Side-chain replacements in a minibinder against an acyl carrier protein

The target was an acyl carrier protein from Alphaproteobacteria, with the sequence: MADTVRDTMTTTPHTKDAIRDELMRIIAREGELEPERLVPDATLDTIGIASHDLVLILMSIEETFDLYVTVDSDFADVETLDQLLNLLTERIREHQAEAAAPATA

Its binding site was a largely helical surface with a hydrophobic center and an acidic rim. The starting binder, 83 residues long, faced it with two helices and had the sequence: SIARRLRREKGFLQRLQAQLRELMAKIEKQLADHPGDEEALKAKHKKQLKMLQSMLDFSIERLPKVKERLPIEEEKEAIRNNN

Predicted complex (target, then binder):
Amino acid sequence: MADTVRDTMTTTPHTKDAIRDELMRIIAREGELEPERLVPDATLDTIGIASHDLVLILMSIEETFDLYVTVDSDFADVETLDQLLNLLTERIREHQAEAAAPATA
Amino acid sequence: SIARRLRREKGFLQRLQAQLRELMAKIEKQLADHPGDEEALKAKHKKQLKMLQSMLDFSIERLPKVKERLPIEEEKEAIRNNN
């Protein structure tokens, strides 16, 4: 019987669903929010996520996914949790795809 | 560690400051190119400016609490400047 190598390539989420799950965990942890309040269609204000909570959330996301998150106009236009999650997921997947790209020949 | 967290918070603060400076420079350039469009340009950038300013204000308020763990040397410098 061949032994299975325990060396996992990475624990960082790469699928849309896995990334969204991790983002939800970070938001709940850093915002100290009840899970029942994290409704995708709700606005960040309704959930209780202020701009200062975003500072803590973004720092944790940057550490977890090893990227910088720019607060550009698209970011500032976010109103709902679903919009925030979609924007961040797209940026994380783009960053991960860029990091996985082979060297230019 | 507390030192690693301090470096990350300081770096994040510095990047917010840089983003705000770059946005202000962008607005200034746009006003120079289109001097009659001031209100439209302000409205275009309003949400981003407000968000960056709020996040920066919060980050600045946190620094004194993190500074409570700074080395004694920096406290001595502050006292000497007061005298």

The center of the site included target Leu54, Val55, Leu56, Leu58, Met59, Val71 and Phe75, and the rim included Asp45, Glu62, Glu63, Asp66 and Asp77. All structures and effects described here were computed, and none was measured. At each step, a script made a pair of replacements in the incumbent, the best binder so far, and the variant was compared with it.

In step 1, binding was evaluated for Lys47Arg + Phe58Tyr, which was predicted neither to help nor to hurt. On binder helix 2, position 47 exchanged a salt bridge with target Glu79 for a hydrogen bond to the backbone of target Ala76. Tyr58 lay against target His52, Val55 and Leu56 just as phenylalanine had, suggesting that either aromatic ring suited this patch. The starting design remained the incumbent.

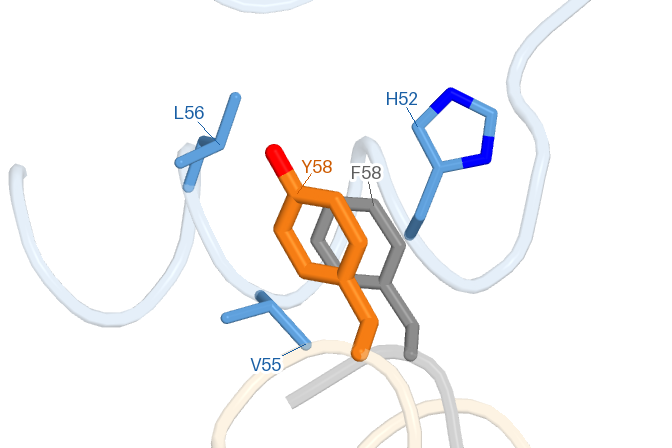
Binder Phe58Tyr, with the old side chain in gray, the new one in orange and target His52, Val55 and Leu56 in blue. Dashes in these pictures mark polar contacts in a single prediction; the discussion ignores those that don't recur across predictions.

In step 2, Glu9Arg + Ser54Gly appeared to hurt predicted binding and was set aside. Position 9, on binder helix 1, rested against target Met59 with either charge, and position 54, on helix 2, only grazed target Ser51 before and after. These contacts did not explain the decline.

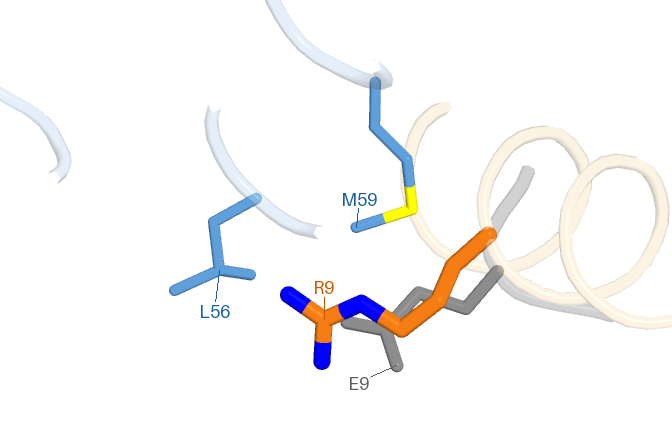
Binder Glu9Arg beside target Leu56 and Met59.

Put simply, Arg15Lys + Arg62Lys in step 3 made the modelled binder stick less tightly. Lys15 on helix 1 preserved the salt bridge with target Glu62 and the contact with target Tyr68, but Lys62 on helix 2 lost arginine's contact with target Leu56. Binder Phe12 shifted from target Glu62 to Tyr68, which also gained a hydrogen bond with binder Gln19. Conserving charge was apparently not enough, and arginine's longer reach may have mattered at either position.

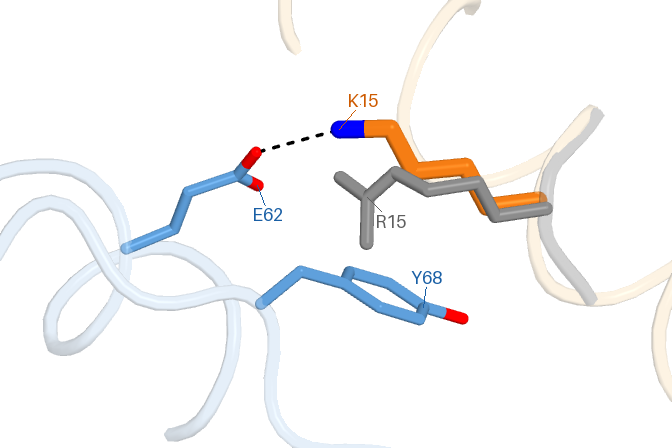
Binder Arg15Lys beside target Glu62 and Tyr68.

According to the prediction, Arg8Lys + Met55Phe in step 4 left the binder no better or worse at holding the target. Lys8 on helix 1 kept the salt bridge with target Glu63 but no longer packed against it. On helix 2, Met55 had touched target Ser51, Val55 and Val71, and the larger phenylalanine also reached Leu54, Leu58 and Phe75. The wider hydrophobic contact brought no net gain in this pair, and the incumbent stood.

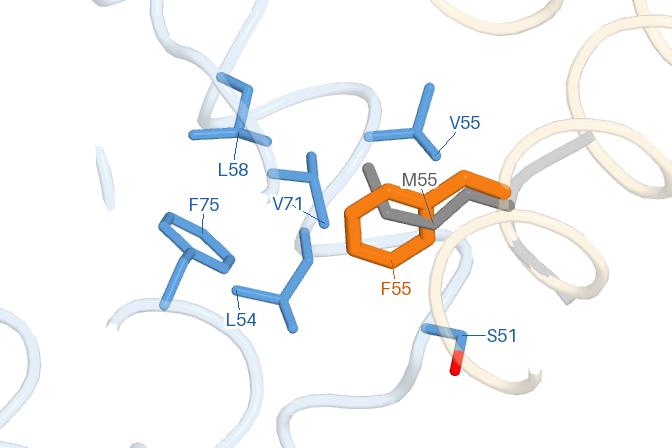
Binder Met55Phe among target Ser51, Leu54, Val55, Leu58, Val71 and Phe75.

In step 5, Arg15Asp + Leu52Arg was predicted to impair binding severely. The variant could not be placed reliably on the target, so only the old contacts offered clues. Binder Arg15 had paired with target Glu62 and lain against Tyr68, while binder Leu52, on helix 2, had touched target Val71. Aspartate would be expected to repel the glutamate, and arginine would bring a charge to a nonpolar contact. Either could have been responsible.

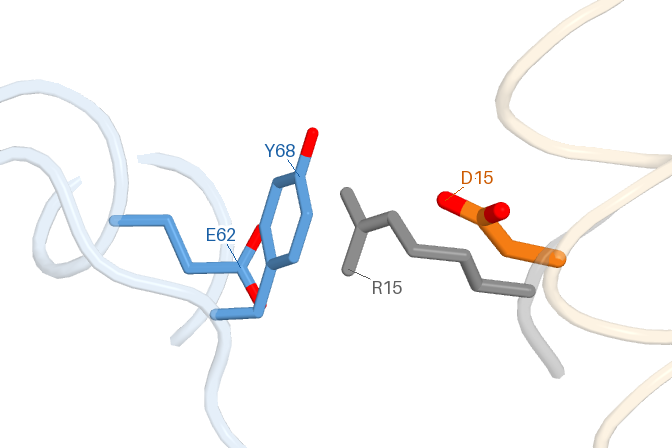
Binder Arg15Asp, laid onto the earlier design's pose, beside target Glu62 and Tyr68.

For Glu9Arg + Lys46His in step 6, computed binding was weakened relative to the incumbent. Binder Arg9 again retained the contact with target Met59, and position 46 on helix 2 had no lasting contact as lysine or histidine. Glu9Arg was common to this step and step 2, which cast suspicion on it in the starting design, but it was not tested alone and the contacts showed no cause.

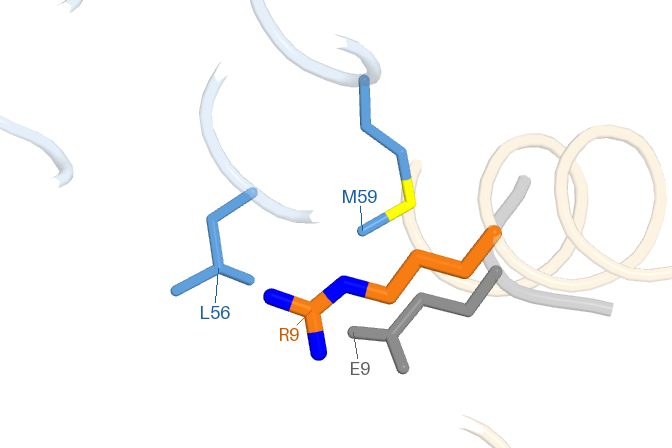
Binder Glu9Arg with target Leu56 and Met59.

Step 7 evaluated Phe12Leu + Arg62Glu, which greatly hurt predicted binding. On helix 1, Phe12 had spanned target Val55, Leu58, Met59 and Glu62, whereas leucine reached only Met59. Binder position 62 lost its contact with target Leu56 and now presented a negative charge to an acidic protein. The shrunken cover of the hydrophobic center was a plausible cause, although the charge reversal may have contributed.

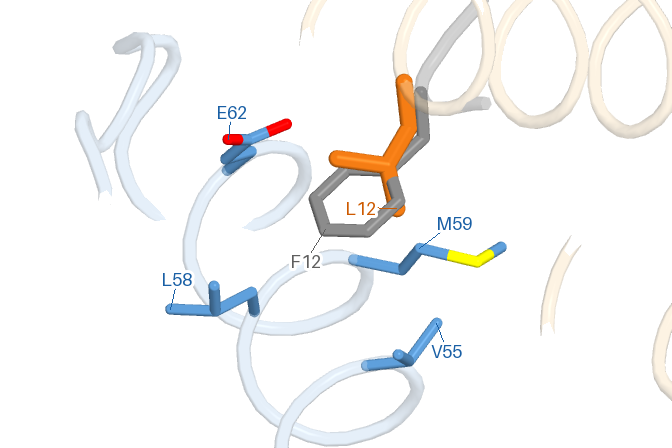
Binder Phe12Leu beside target Val55, Leu58, Met59 and Glu62.

In step 8, Arg62Leu + Lys65Glu seemed to hurt binding in the model. Binder Leu62 did not maintain arginine's contact with target Leu56, and position 65, further along helix 2, made no steady contact in either form. The pair removed two positive charges and added a negative one, which may have reduced the general attraction to the acidic target.

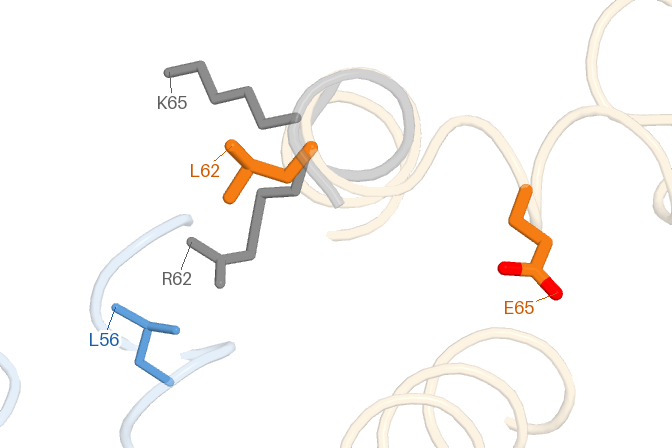
Binder Arg62Leu + Lys65Glu with target Leu56.

In simple terms, Phe12Val + Phe58His in step 9 was predicted to make the binder stick far less tightly, and no dependable bound arrangement emerged. The two phenylalanines, one from each helix, had together covered target His52, Val55, Leu56, Leu58, Met59 and Glu62. Valine is much smaller and histidine more polar, so both probably matched this largely nonpolar stretch less well, though their shares could not be separated.

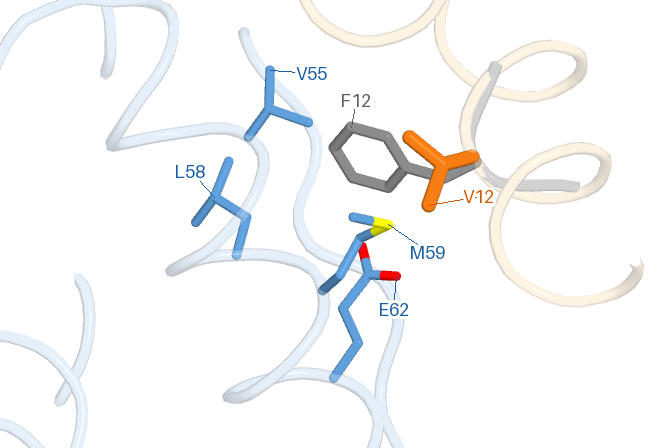
Binder Phe12Val, laid onto the earlier design's pose, beside target Val55, Leu58, Met59 and Glu62.

According to the prediction for step 10, Glu38Ser + Lys76Ile made the binder far better at holding the target, and the variant became the incumbent. Neither position 38, in a loop, nor position 76, on helix 2, engaged the target before or after. Elsewhere, binder Arg8 gained a salt bridge with target Asp66, and binder Leu16 settled against target Val55 and Val71. Binder Gln48 lost its hydrogen bond to the backbone of target Val71 and its contacts with Asp72 and Ser73. An indirect change in how the helices sat was possible, but the contacts did not reveal how either replacement produced the gain.

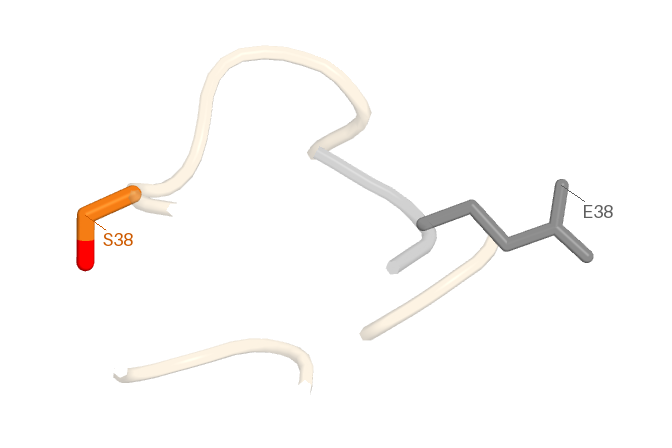
Binder Glu38Ser, with the old binder laid onto the new pose and no target residue near enough to be drawn.

In step 11, Ser54Gly + Arg62Leu improved predicted binding, and both replacements were carried forward alongside those of step 10. Binder position 54 still only brushed target Ser51. Binder Arg62 had by now only a glancing contact with target Leu56 and Met59, as did the leucine that replaced it. Binder Arg8 gained a hydrogen bond to the backbone of target Glu62 and a salt bridge with Glu63, and the backbone of binder Met51 bonded to target Ser51, while binder Phe12 lost target Val55. Both replacements had appeared in weaker variants, in steps 2 and 8, so their effects seemed to depend on the partner replacement or the surrounding sequence.

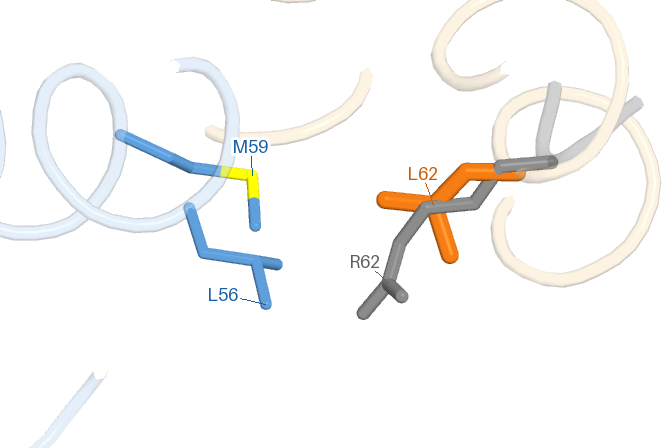
Binder Arg62Leu beside target Leu56 and Met59.

For Leu23Asp + Met55Phe in step 12, computed binding fell far below that of the new incumbent. Leu23 on helix 1 had rested on target Val71, Asp72 and Ser73, whereas aspartate scarcely reached the first two. Binder Phe55 kept target Ser51 and Leu54 but lost Val55 and Phe75. Polar links from binder Arg8, Lys47 and Gln48 to target Glu62, Asp45 and Ala76, respectively, also disappeared. Since Met55Phe had been tolerated in step 4, albeit in a different background, a carboxylate placed near target Asp72 was the likelier cause.

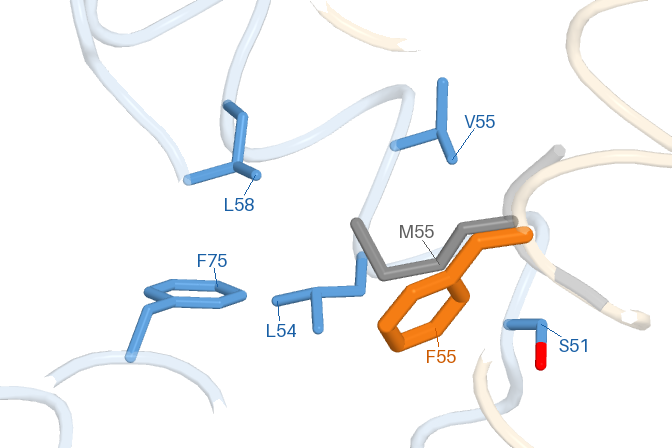
Binder Met55Phe among target Ser51, Leu54, Val55, Leu58 and Phe75.

In step 13, binding was evaluated for Arg8Lys + Leu52Val, which neither helped nor hurt in the model. Binder Lys8 held the salt bridges with target Glu63 and Asp66, without arginine's packing on Glu63 or its hydrogen bond to the Glu62 backbone. Binder Val52 gave up leucine's marginal contact with target Val71 and Ala76. As in step 4, a positive charge seemed to supply most of what position 8 offered. The incumbent was retained.

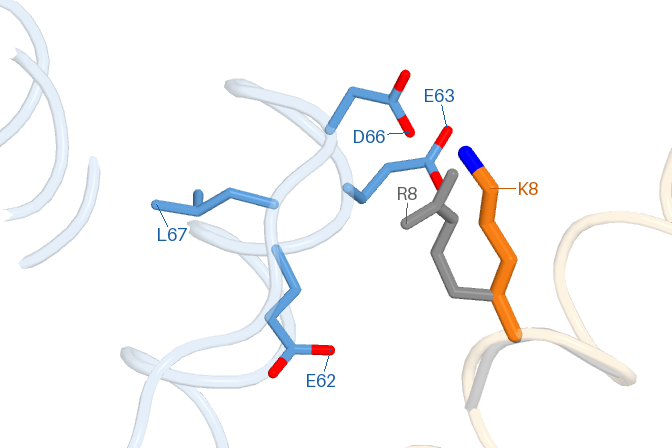
Binder Arg8Lys beside target Glu62, Glu63, Asp66 and Leu67.

In step 14, Glu9Arg + Met24Ile appeared neutral for predicted binding and was not adopted. Binder Arg9 kept the contact with target Met59 and added packing and a salt bridge with target Glu63, but binder Arg8 lost its own bridge to that residue. The neighboring arginines may simply have traded one acidic partner. Position 24 on helix 1 stayed out of the interface.

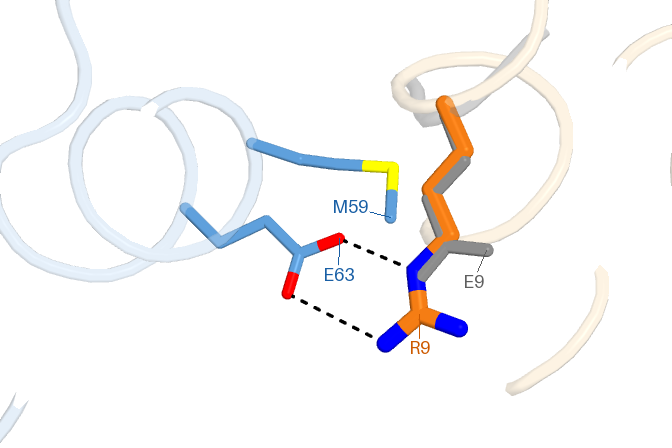
Binder Glu9Arg beside target Met59 and Glu63.

Put simply, Met51Gln + Met55Trp in step 15 loosened the binder's predicted grip. On helix 2, Met51 had lain against target Leu54 and made a backbone hydrogen bond to target Ser51, whereas the polar glutamine merely skimmed Ser51. Binder Trp55 kept target Ser51, Leu54 and Phe75 but exchanged Val55 for Val71, with which binder Leu23 lost contact. Reduced hydrophobic packing at position 51, crowding by the bulky indole, or both could have accounted for the result.

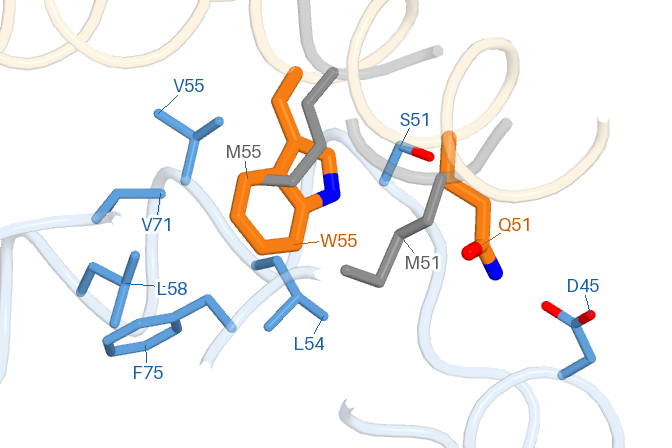
Binder Met51Gln + Met55Trp among target Asp45, Ser51, Leu54, Val55, Leu58, Val71 and Phe75.

According to the prediction, Leu23Asn + Phe58Pro in step 16 made the binder much worse at holding the target. Binder Asn23 touched target Asp72 and hydrogen-bonded to the Val71 backbone, but lacked leucine's packing on Val71 and Ser73. Binder Pro58 kept target His52 and lost Val55 and Leu56. New contacts from binder Met51 to target Phe75 and from binder Leu52 to target Ala76 came with the loss of polar links from binder Lys47 and Gln48 to target Asp45 and Ala76. Proline removed an aromatic ring and tends to distort helices, so it probably contributed, as the polar residue at position 23 may have.

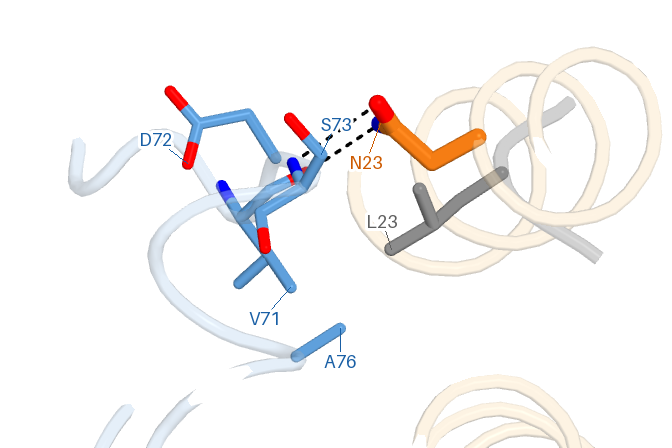
Binder Leu23Asn beside target Val71, Asp72, Ser73 and Ala76.

In step 17, Lys47His + Leu52Met probably made no difference to binding, as modelled, and was not kept. Binder His47 replaced the salt bridge to target Asp45 with a hydrogen bond. Binder Met52 packed against target Ala76, which leucine had only grazed, and binder Met51 added packing on target Ser51. These changes were either minor or offset one another.

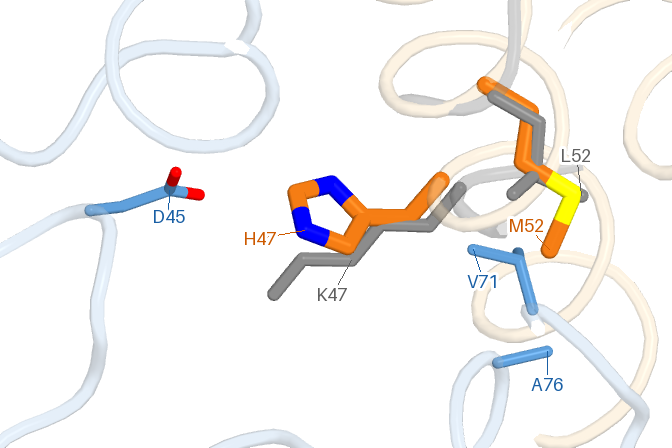
Binder Lys47His + Leu52Met with target Asp45, Val71 and Ala76.

For Lys10Ile + Met24Ile in step 18, computed binding was essentially unchanged, and the incumbent stood. Neither helix 1 position had a persistent target contact before or after. Binder Arg8 stopped packing on target Glu63, and binder Lys47 lost its salt bridge with target Asp45, which suggested, like step 17, that this bridge was dispensable.

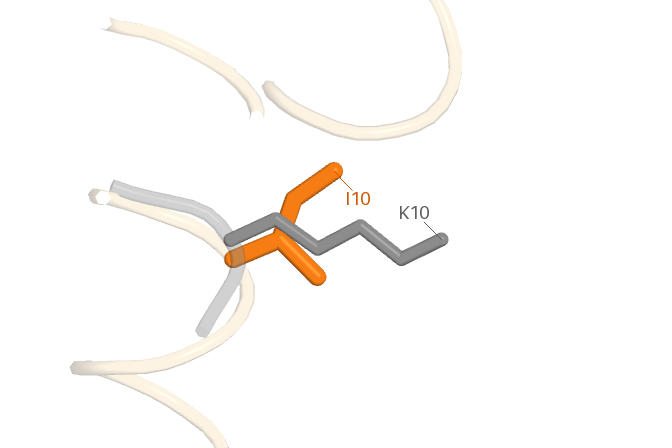
Binder Lys10Ile, with no target residue near enough to be drawn.

Step 19 evaluated Leu23Val + Pro64Glu, which neither helped nor hurt predicted binding and was not adopted. The shorter Val23 retained target Asp72 but lost Val71 and Ser73, while binder Gln19 gained packing on target Val71. Position 64 on helix 2 did not engage the target in either form. Position 23 thus seemed to tolerate a smaller nonpolar side chain.

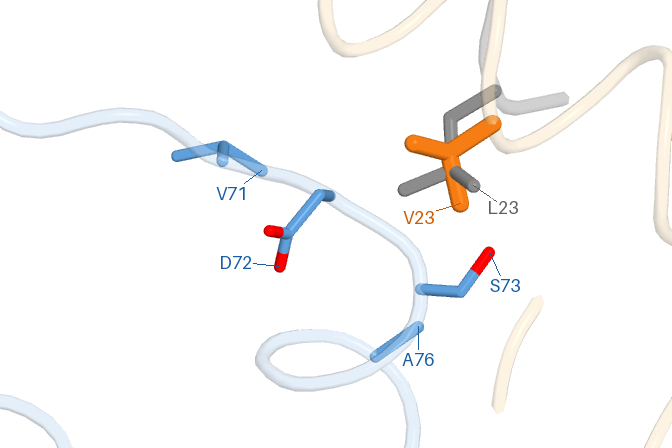
Binder Leu23Val beside target Val71, Asp72, Ser73 and Ala76.

The best design overall was that of step 11, carrying Glu38Ser + Ser54Gly + Arg62Leu + Lys76Ile. It ranked far above the start in predicted binding, and its interface was modelled with confidence. Its sequence was: SIARRLRREKGFLQRLQAQLRELMAKIEKQLADHPGDSEALKAKHKKQLKMLQGMLDFSIELLPKVKERLPIEEEIEAIRNNN

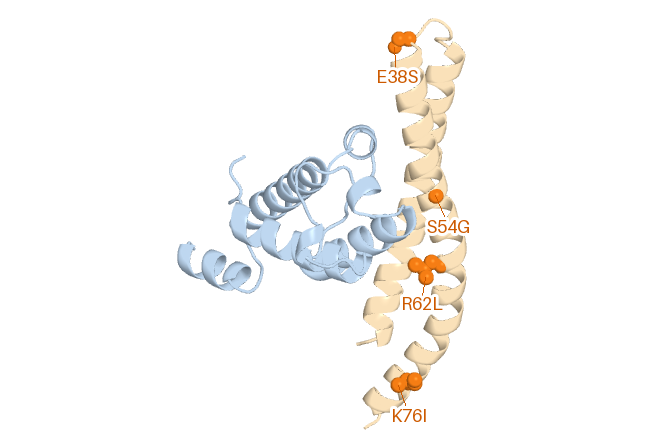
The whole final complex, with the target in pale blue, the binder in pale orange and the side chains that differ from the start as orange spheres.

Taken together, the predictions favored a binder that covered the target's hydrophobic center with nonpolar side chains from both helices. They favored aromatic rings at binder position 12, over target Leu58 and Met59, and at position 58, over target His52, Val55 and Leu56, where tyrosine also served. Binder Met51 and Met55 lay against target Leu54, with Met55 extending to Val55 and Phe75, and binder Leu13, Leu16 and Leu23 completed the nonpolar face. At the rim, the predictions favored arginine or lysine at binder position 8 for target Glu63 and Asp66, and arginine at position 15 for target Glu62. Binder Gln19 and Gln48 supplied hydrogen bonds to the target backbone, and binder Lys44 paired with target Asp77, although none of these was varied. Binder position 47 accepted arginine or histidine, and position 52 accepted valine or methionine.

With the caution that every replacement was tested in a pair, the predictions disfavored smaller side chains at binder position 12, histidine or proline at 58, polar residues at 23 and 51, arginine at 52, tryptophan at 55, and acidic residues facing the acidic rim. They favored keeping the central side chains intact, and the gains came from positions at or beyond the edge of the interface.